Scientist: The target is a DUF4783 domain-containing protein from Sphingobacteriaceae.

Target sequence: MTKTYSIFLLLTFYLIPLAVNADPIGEIAELIKAGKHSELEKHFAPSVDITILKDENIFSNTQAAIVVSKFFTQNKLRNVKILHKVNTSNTYRFGVLLISTDRGTYRLSFTLNSINNGALQIIDLRIEAEKGG

Starting minibinder: DEEDEDANLTPEEKPIRLAEIIDAGEWALNLIEKQGEKFQRRMAQLKKNGASDEAKIRLTQLFTNFLKAMVILLGMIPRQYRRVLAQ

Modelled complex:
Amino acid sequence: MTKTYSIFLLLTFYLIPLAVNADPIGEIAELIKAGKHSELEKHFAPSVDITILKDENIFSNTQAAIVVSKFFTQNKLRNVKILHKVNTSNTYRFGVLLISTDRGTYRLSFTLNSINNGALQIIDLRIEAEKGG
Amino acid sequence: DEEDEDANLTPEEKPIRLAEIIDAGEWALNLIEKQGEKFQRRMAQLKKNGASDEAKIRLTQLFTNFLKAMVILLGMIPRQYRRVLAQ
């Protein structure tokens, strides 16, 4: 029973104005807040730098989603606050989130990049322990 | 921008917010160092592997854009600090 033909969900997604991507950093923050790691996978570049604490690796988009999901399985999310939105250009954005979890507070930062007028994709994502937390 | 959230700080919240602003600046400086070291490693790996000039240029452009983002972020720090301090 894996029929995923919810026309309502597809129509809702399709009705979002693609020509007006006013807050791509906020979109990523909401996906993280909602625990929608499968949906977050679609925002990763095919090859993405992931740093979780001291472990730095280059992953495929699928592997990156698994690693991020694992982090949130081990650190149950309580809250997400956007600390910074840096709109360097239409093709390069940088976001910083404060992540409150049952095991501590973390700073999650990510870089969005697009090539040839494509969609902004996450090319770098870092999760670091919050100083003093 | 979060400037409206900083407009109504209590006397107890003000020093906490000022410390957060300074911490963001320190964090950004540390991130520049870490990402600079990563850039150097990735560039060395591209050169060792005989990567194309386009790949090296692309990596350099990404790092330049990262530095531009950090300049913008660090430029926000004094403005945010002075705004909170002036309350």
């Amino acid at each position: 029973m894996t029929k995923t033909y919810s026309i309502f969900l597809l129509l809702t997604f399709y009705l979002i104005p693609l020509a007006v991507n006013a807050d791509p950093i906020g979109e990523i923050a909401e996906l993280i807040k909602a625990g929608k790691h499968s949906e977050l996978e679609k925002h990763f570049a095919p090859s993405v730098d992931i740093t979780i604490l001291k472990d730095e690796n280059i992953f495929s988009n699928t592997q990156a989603a698994i690693v991020v999901s694992k982090f949130f399985t081990q650190n149950k999310l309580r809250n997400v606050k956007i600390l910074h939105k840096v709109n360097t250009s239409n093709t390069y954005r940088f976001g910083v989130l404060l992540i409150s979890t049952d095991r501590g507070t973390y700073r999650l930062s990510f870089t969005l990049n697009s090539i040839n007028n494509g969609a902004l994709q996450i090319i770098d994502l870092r999760i670091e322990a919050e100083k003093g937390g | 921008d979060e400037e409206d959230e900083d407009a109504n700080l209590t006397p107890e919240e003000k020093p906490i917010r000022l410390a957060e602003i300074i911490d963001a600046g320190e964090w950004a400086l540390n991130l520049i160092e870490k990402q600079g070291e990563k850039f150097q490693r990735r560039m060395a790996q591209l050169k060792k592997n005989g990567a194309s000039d386009e790949a090296k240029i692309r990596l350099t452009q990404l790092f330049t854009n990262f530095l531009k983002a950090m300049v913008i972020l660090l430029g926000m720090i004094p403005r945010q600090y002075r705004r909170v301090l002036a309350q």

Every structure and effect on binding discussed here comes from computation, not from experiment.

What do the binder mutations A24G and K38R do? Both lie in helix 2, where Ala24 grazes the target's His84 and Arg107, and Lys38 lies against its Asp49 and Glu56, forming salt bridges with Asp49 and Asp124.

Colleague: This variant ranks higher and becomes the best design so far. Gly24 still grazes Arg107, while Arg38 keeps the salt bridges but leaves Glu56. These contacts don't explain the gain, and neither mutation can be credited alone.

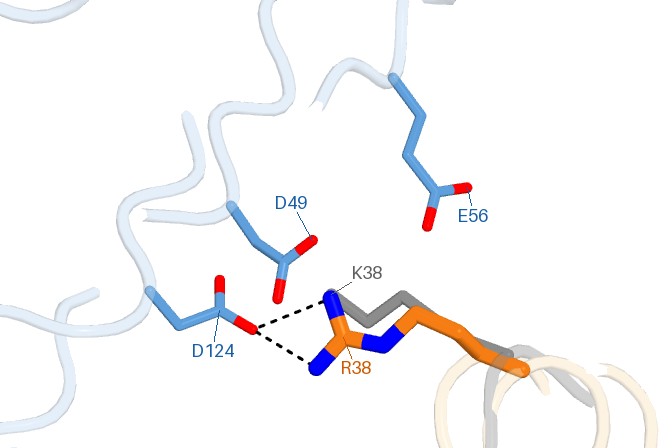
K38R beside the target's Asp49, Glu56 and Asp124, with the old side chain gray, the new one orange and target residues blue. Dashes in these pictures mark polar contacts in a single prediction; some don't hold up in repeat predictions, and the text doesn't count them.

Scientist: What about Q35V with D53P? Gln35 hydrogen-bonds to the target's Asp124, and Asp53, in helix 3, has no lasting contact.

Colleague: The pair is predicted to be neutral and isn't kept. Val35 only brushes the target's Arg126, and Pro53 stays off the interface. The hydrogen bond appears dispensable.

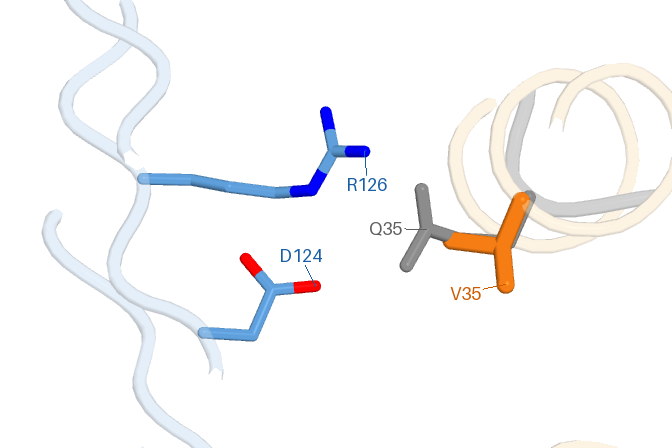
Q35V with the target's Asp124 and Arg126.

Scientist: And D23G with R42L, both in helix 2? Asp23 skims the target's Arg107 and Lys131, while Arg42 forms a salt bridge with its Asp49.

Colleague: They are predicted to destabilize the complex. Gly23 only skims Arg107, Leu42 makes no steady contact, and the binder's Arg38 loses its bridge to the target's Asp124. Lost charge pairing is a plausible cause, though glycine may also weaken the helix.

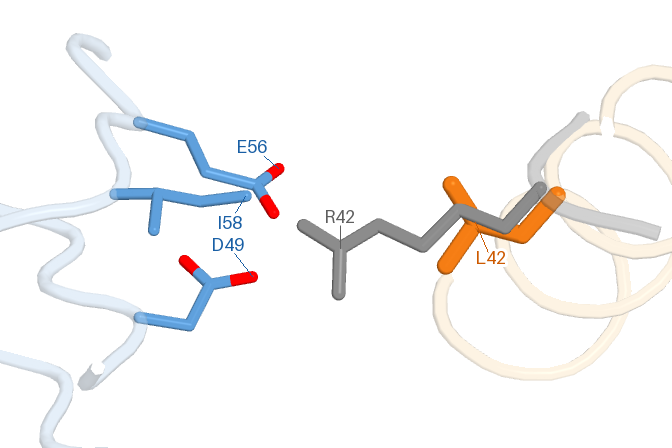
R42L with the target's Asp49, Glu56 and Ile58.

Scientist: How do E20R and E26S fare in that helix? Glu20 lightly touches the target's Arg107, and Glu26 has no stable partner in the best design so far.

Colleague: The ranking is about the same, so neither is retained. Arg20 just reaches the target's Arg107 and Glu130, and Ser26 finds no partner. Both seem peripheral.

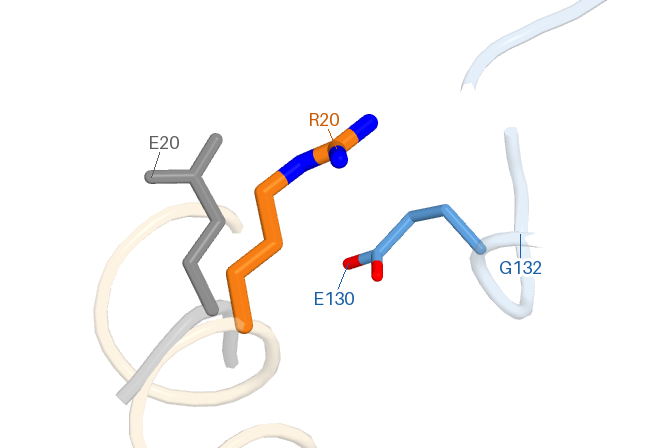
E20R with the target's Glu130 and Gly132.

Scientist: Consider W27G with L31F. Trp27 rests on Phe94, Val96, Arg107 and Ser109 in the target's strands and hydrogen-bonds to its Glu128. Leu31, a turn along, meets the target's Phe94 and Arg126.

Colleague: This variant is far inferior by the score, and the binder can't be placed reliably. Losing the broad indole ring probably strips away central packing, although the bulkier Phe31 could contribute too.

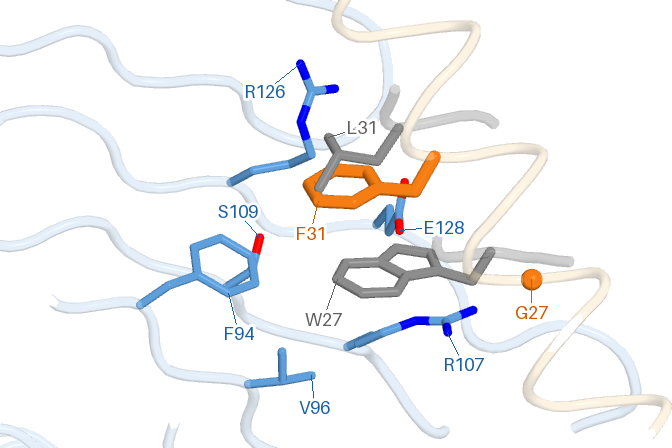
W27G and L31F with the target's Phe94, Val96, Arg107, Ser109, Arg126 and Glu128.

Scientist: What happens with E5R and E20L? Glu5, in helix 1, grazes the target's Lys81, as Glu20 does its Arg107.

Colleague: Predicted binding is essentially unchanged, and neither stays. Arg5 lies against the target's Lys81 and hydrogen-bonds to its Ile82 backbone. Leu20 meets the target's Leu98 and Glu130, with a backbone hydrogen bond to Arg107. Extra contacts here apparently add little.

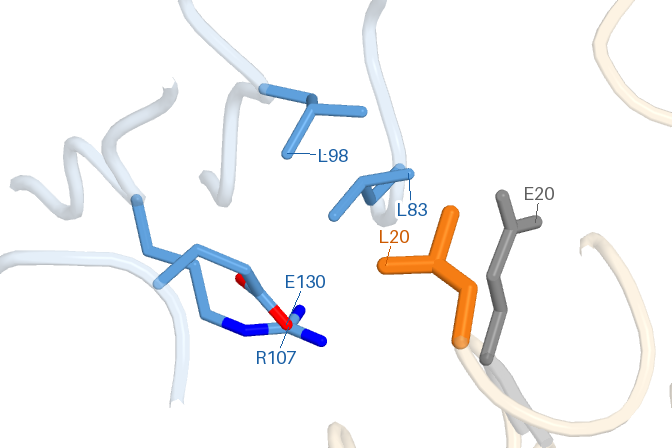
E20L with the target's Leu83, Leu98, Arg107 and Glu130.

Scientist: And Q35L with N65E? Gln35 has its hydrogen bond to the target's Asp124, and Asn65, in helix 3, leans on the target's Tyr92.

Colleague: They are predicted to be neutral, so the best design so far stands. Leu35 merely brushes the target's Asp124 and Arg126, while Glu65 keeps Tyr92 and hydrogen-bonds to its Thr88. The binder's Arg58 and Leu62 gain contacts, but its Leu73 slips off the target's Val86, so gains and losses may cancel.

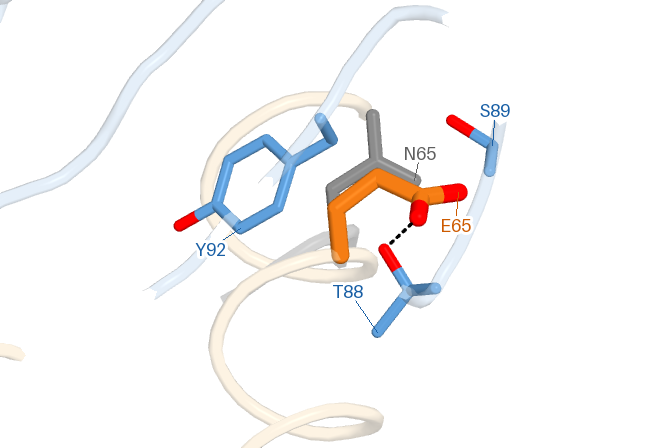
N65E with the target's Thr88, Ser89 and Tyr92.

Scientist: What of M76Q and P78A in helix 3? Met76 skims the target's His84 and Lys85, and Pro78 has no lasting contact.

Colleague: They are predicted to boost binding, and both join the best design so far. Gln76 hydrogen-bonds to His84 and the Lys85 backbone, and the binder's Ile77 now settles against His84. An amide plausibly suits these polar groups better than methionine does. Ala78 stays off the target, but replacing proline may help the helix, so the credit is unresolved.

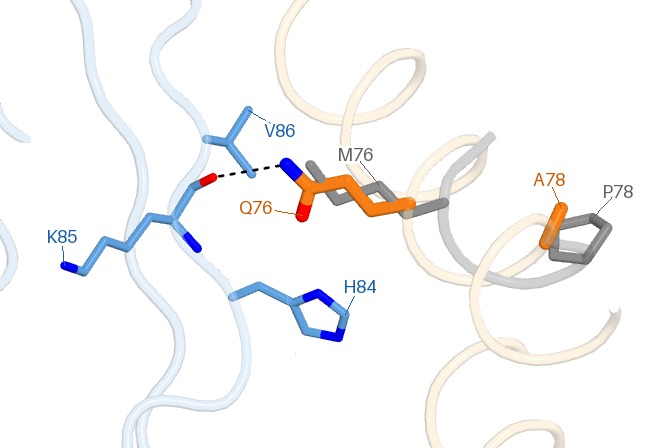
M76Q and P78A with the target's His84, Lys85 and Val86.

Scientist: From there, what about N65D and I72K? Asn65 sits against the target's Tyr92, and Ile72, also in helix 3, against its Val86 and Thr88.

Colleague: The variant ranks about level and isn't adopted. Both new residues keep those partners, and contacts appear elsewhere, including a salt bridge from the binder's Asp23 to the target's Lys131. Lysine's hydrocarbon stem can probably stand in for isoleucine here.

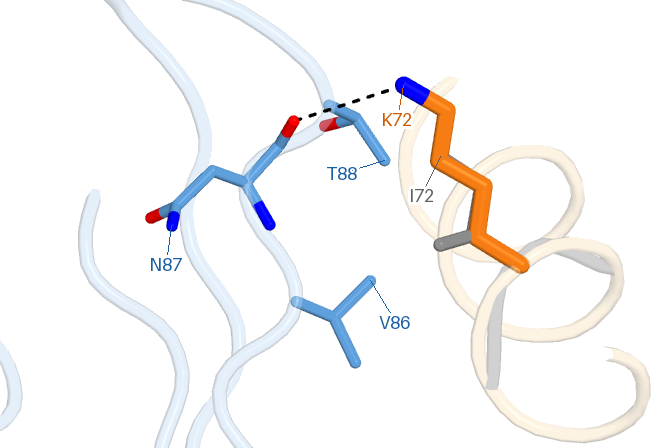
I72K with the target's Val86, Asn87 and Thr88.

Scientist: How about R41Y with M70K? Arg41, in helix 2, forms a salt bridge with the target's Glu56, and Met70, in helix 3, presses against its Phe94.

Colleague: They are predicted to be strongly deleterious. Tyr41 only grazes the target's Ile58, and Lys70 has no steady partner. The binder's Trp27 shifts off the target's Phe94, Val96 and Ser109 toward its Glu128 and Ala129. A charge may disrupt the hydrophobic cluster, though the lost salt bridge could also matter.

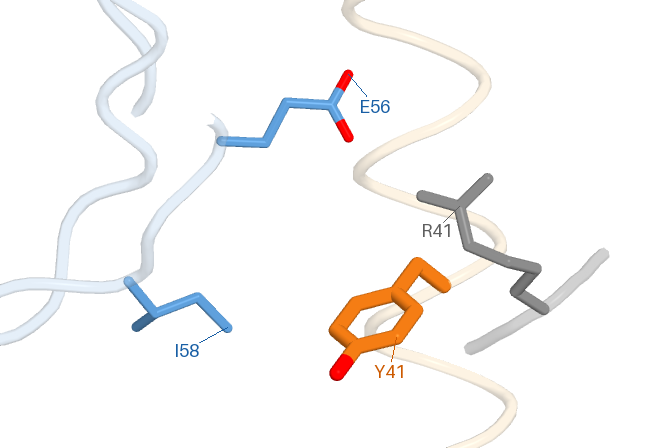
R41Y with the target's Glu56 and Ile58.

Scientist: And R42H with L73A? Arg42 pairs with the target's Asp49, while Leu73, in helix 3, nestles against its His84 and Val86.

Colleague: That variant ranks far lower, with no trustworthy model of the complex. Histidine is shorter than arginine and mostly uncharged, and alanine fills less space than leucine, so both charge pairing and packing may suffer.

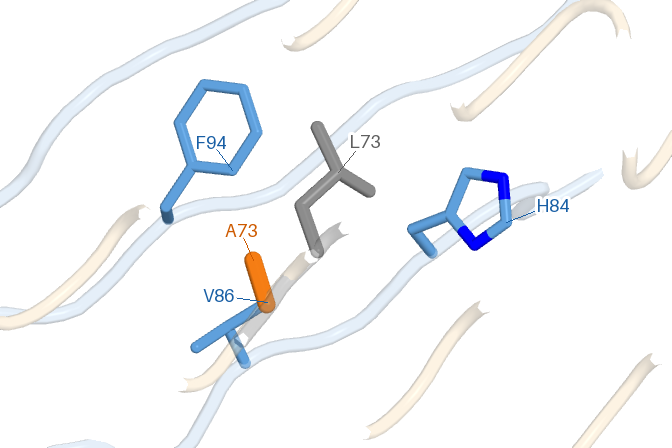
L73A with the target's His84, Val86 and Phe94.

Scientist: What do L31M and L73Q do? Leu31 lies against the target's Phe94 and Arg126, and Leu73 against its His84 and Val86.

Colleague: They are predicted to diminish binding. Met31 keeps Arg126 but loses Phe94, while Gln73 retains its neighbors. Either looser packing at 31 or a polar group at 73 could be responsible.

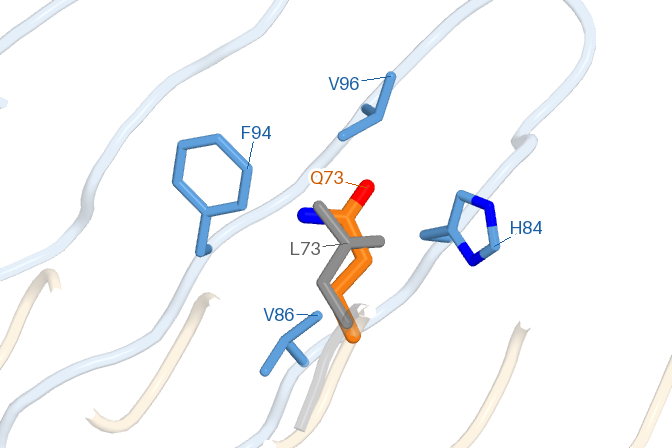
L73Q with the target's His84, Val86, Phe94 and Val96.

Scientist: Take R38E with L62F. Arg38 bridges the target's Asp49 and Asp124, though close to its positive Arg126. Leu62, in helix 3, skims the target's Tyr92, Asn113 and Ile123.

Colleague: The pair is inferior by the score. Glu38 loses the salt bridges and sits near the target's negative Glu56, and the binder's Gln35 loses its hydrogen bond. Phe62 fits against Tyr92 and Ile123, but reversing the charge at an acidic patch likely outweighs that.

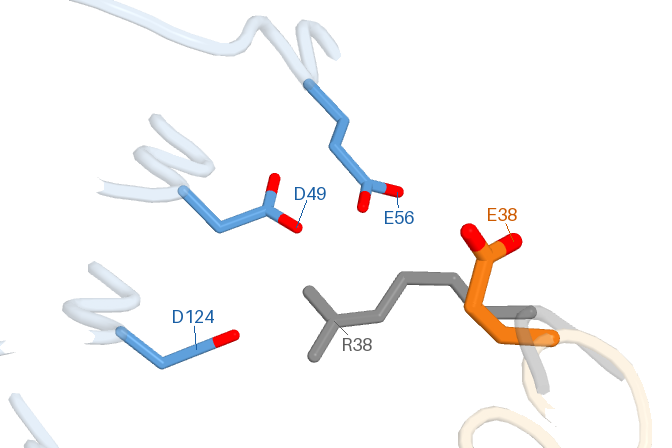
R38E with the target's Asp49, Glu56 and Asp124.

Scientist: And L31I with L73Y? Again, Leu31 meets the target's Phe94 and Arg126, and Leu73 its His84 and Val86.

Colleague: This variant is predicted to destabilize the complex. Ile31 only brushes the target's Phe94, Arg126 and Glu128, while Tyr73 keeps its neighbors and adds the target's Val96. Leucine's shape may fit better at either site, but the effects can't be separated.

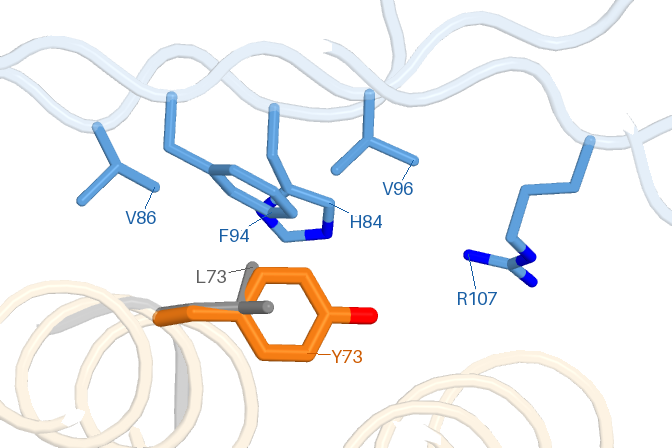
L73Y with the target's His84, Val86, Phe94, Val96 and Arg107.

Scientist: What about E2D with N65K? Glu2, in a loop, grazes the target's Lys81, Ile82 and Leu83, and Asn65 leans on its Tyr92.

Colleague: They are predicted to be neutral and aren't carried forward. Asp2 forms a salt bridge with Lys81, and Lys65 stays against Tyr92. Position 65 seems to accept either charge.

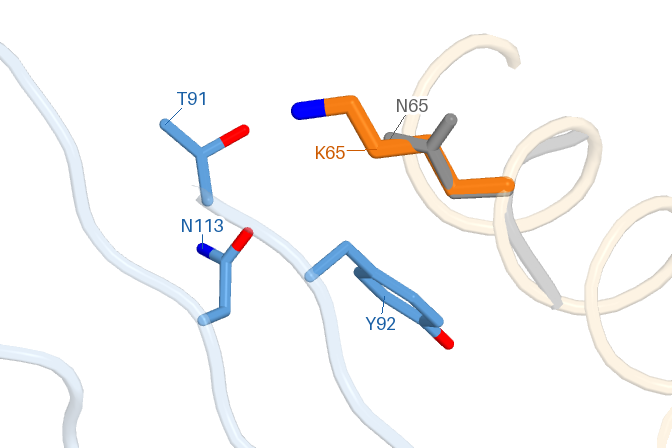
N65K with the target's Thr91, Tyr92 and Asn113.

Scientist: And E2D with R38K? Glu2 skims the target's Lys81, Ile82 and Leu83, while Arg38 pairs with its Asp49 and Asp124.

Colleague: The ranking hardly moves, so neither is kept. Asp2 again pairs with Lys81, and Lys38 holds the salt bridges and regains the target's Glu56. Positive charge at 38 seems to matter more than which residue supplies it.

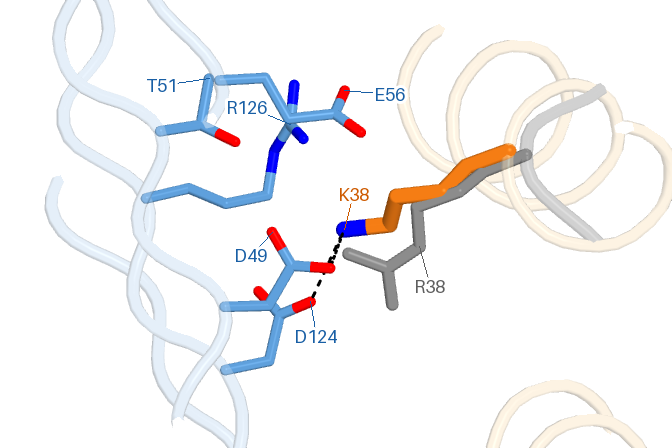
R38K with the target's Asp49, Thr51, Glu56, Asp124 and Arg126.

Scientist: Which design comes out best overall?

Colleague: The one carrying A24G, K38R, M76Q and P78A. It ranks far higher than the start, with a confidently predicted interface.

Final sequence: DEEDEDANLTPEEKPIRLAEIIDGGEWALNLIEKQGERFQRRMAQLKKNGASDEAKIRLTQLFTNFLKAMVILLGQIARQYRRVLAQ

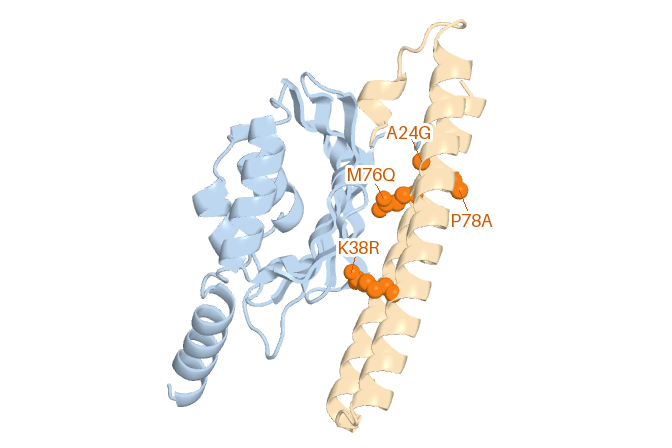
The final complex, with the target pale blue, the binder pale orange and side chains that differ from the start as orange spheres.

Scientist: So what does this target want from a binder?

Colleague: Mutations came in pairs, so individual roles are inferred. The predictions favor hydrophobic cover for the target's strands: the binder's Trp27, Leu31 and Met70 around the target's Phe94, and Leu73 against its His84 and Val86. They favor lysine or arginine at binder position 38, and arginines at 41 and 42, facing the target's acidic Asp49, Glu56 and Asp124. Gln76, hydrogen-bonding to the target's His84 and Lys85 backbone, is favored together with Ala78.

Binder positions 20, 35, 65 and 72 look tolerant. The predictions argue against shrinking Trp27, replacing Leu31 and Leu73, putting a charge at 70, or removing positive charge opposite the acidic patch.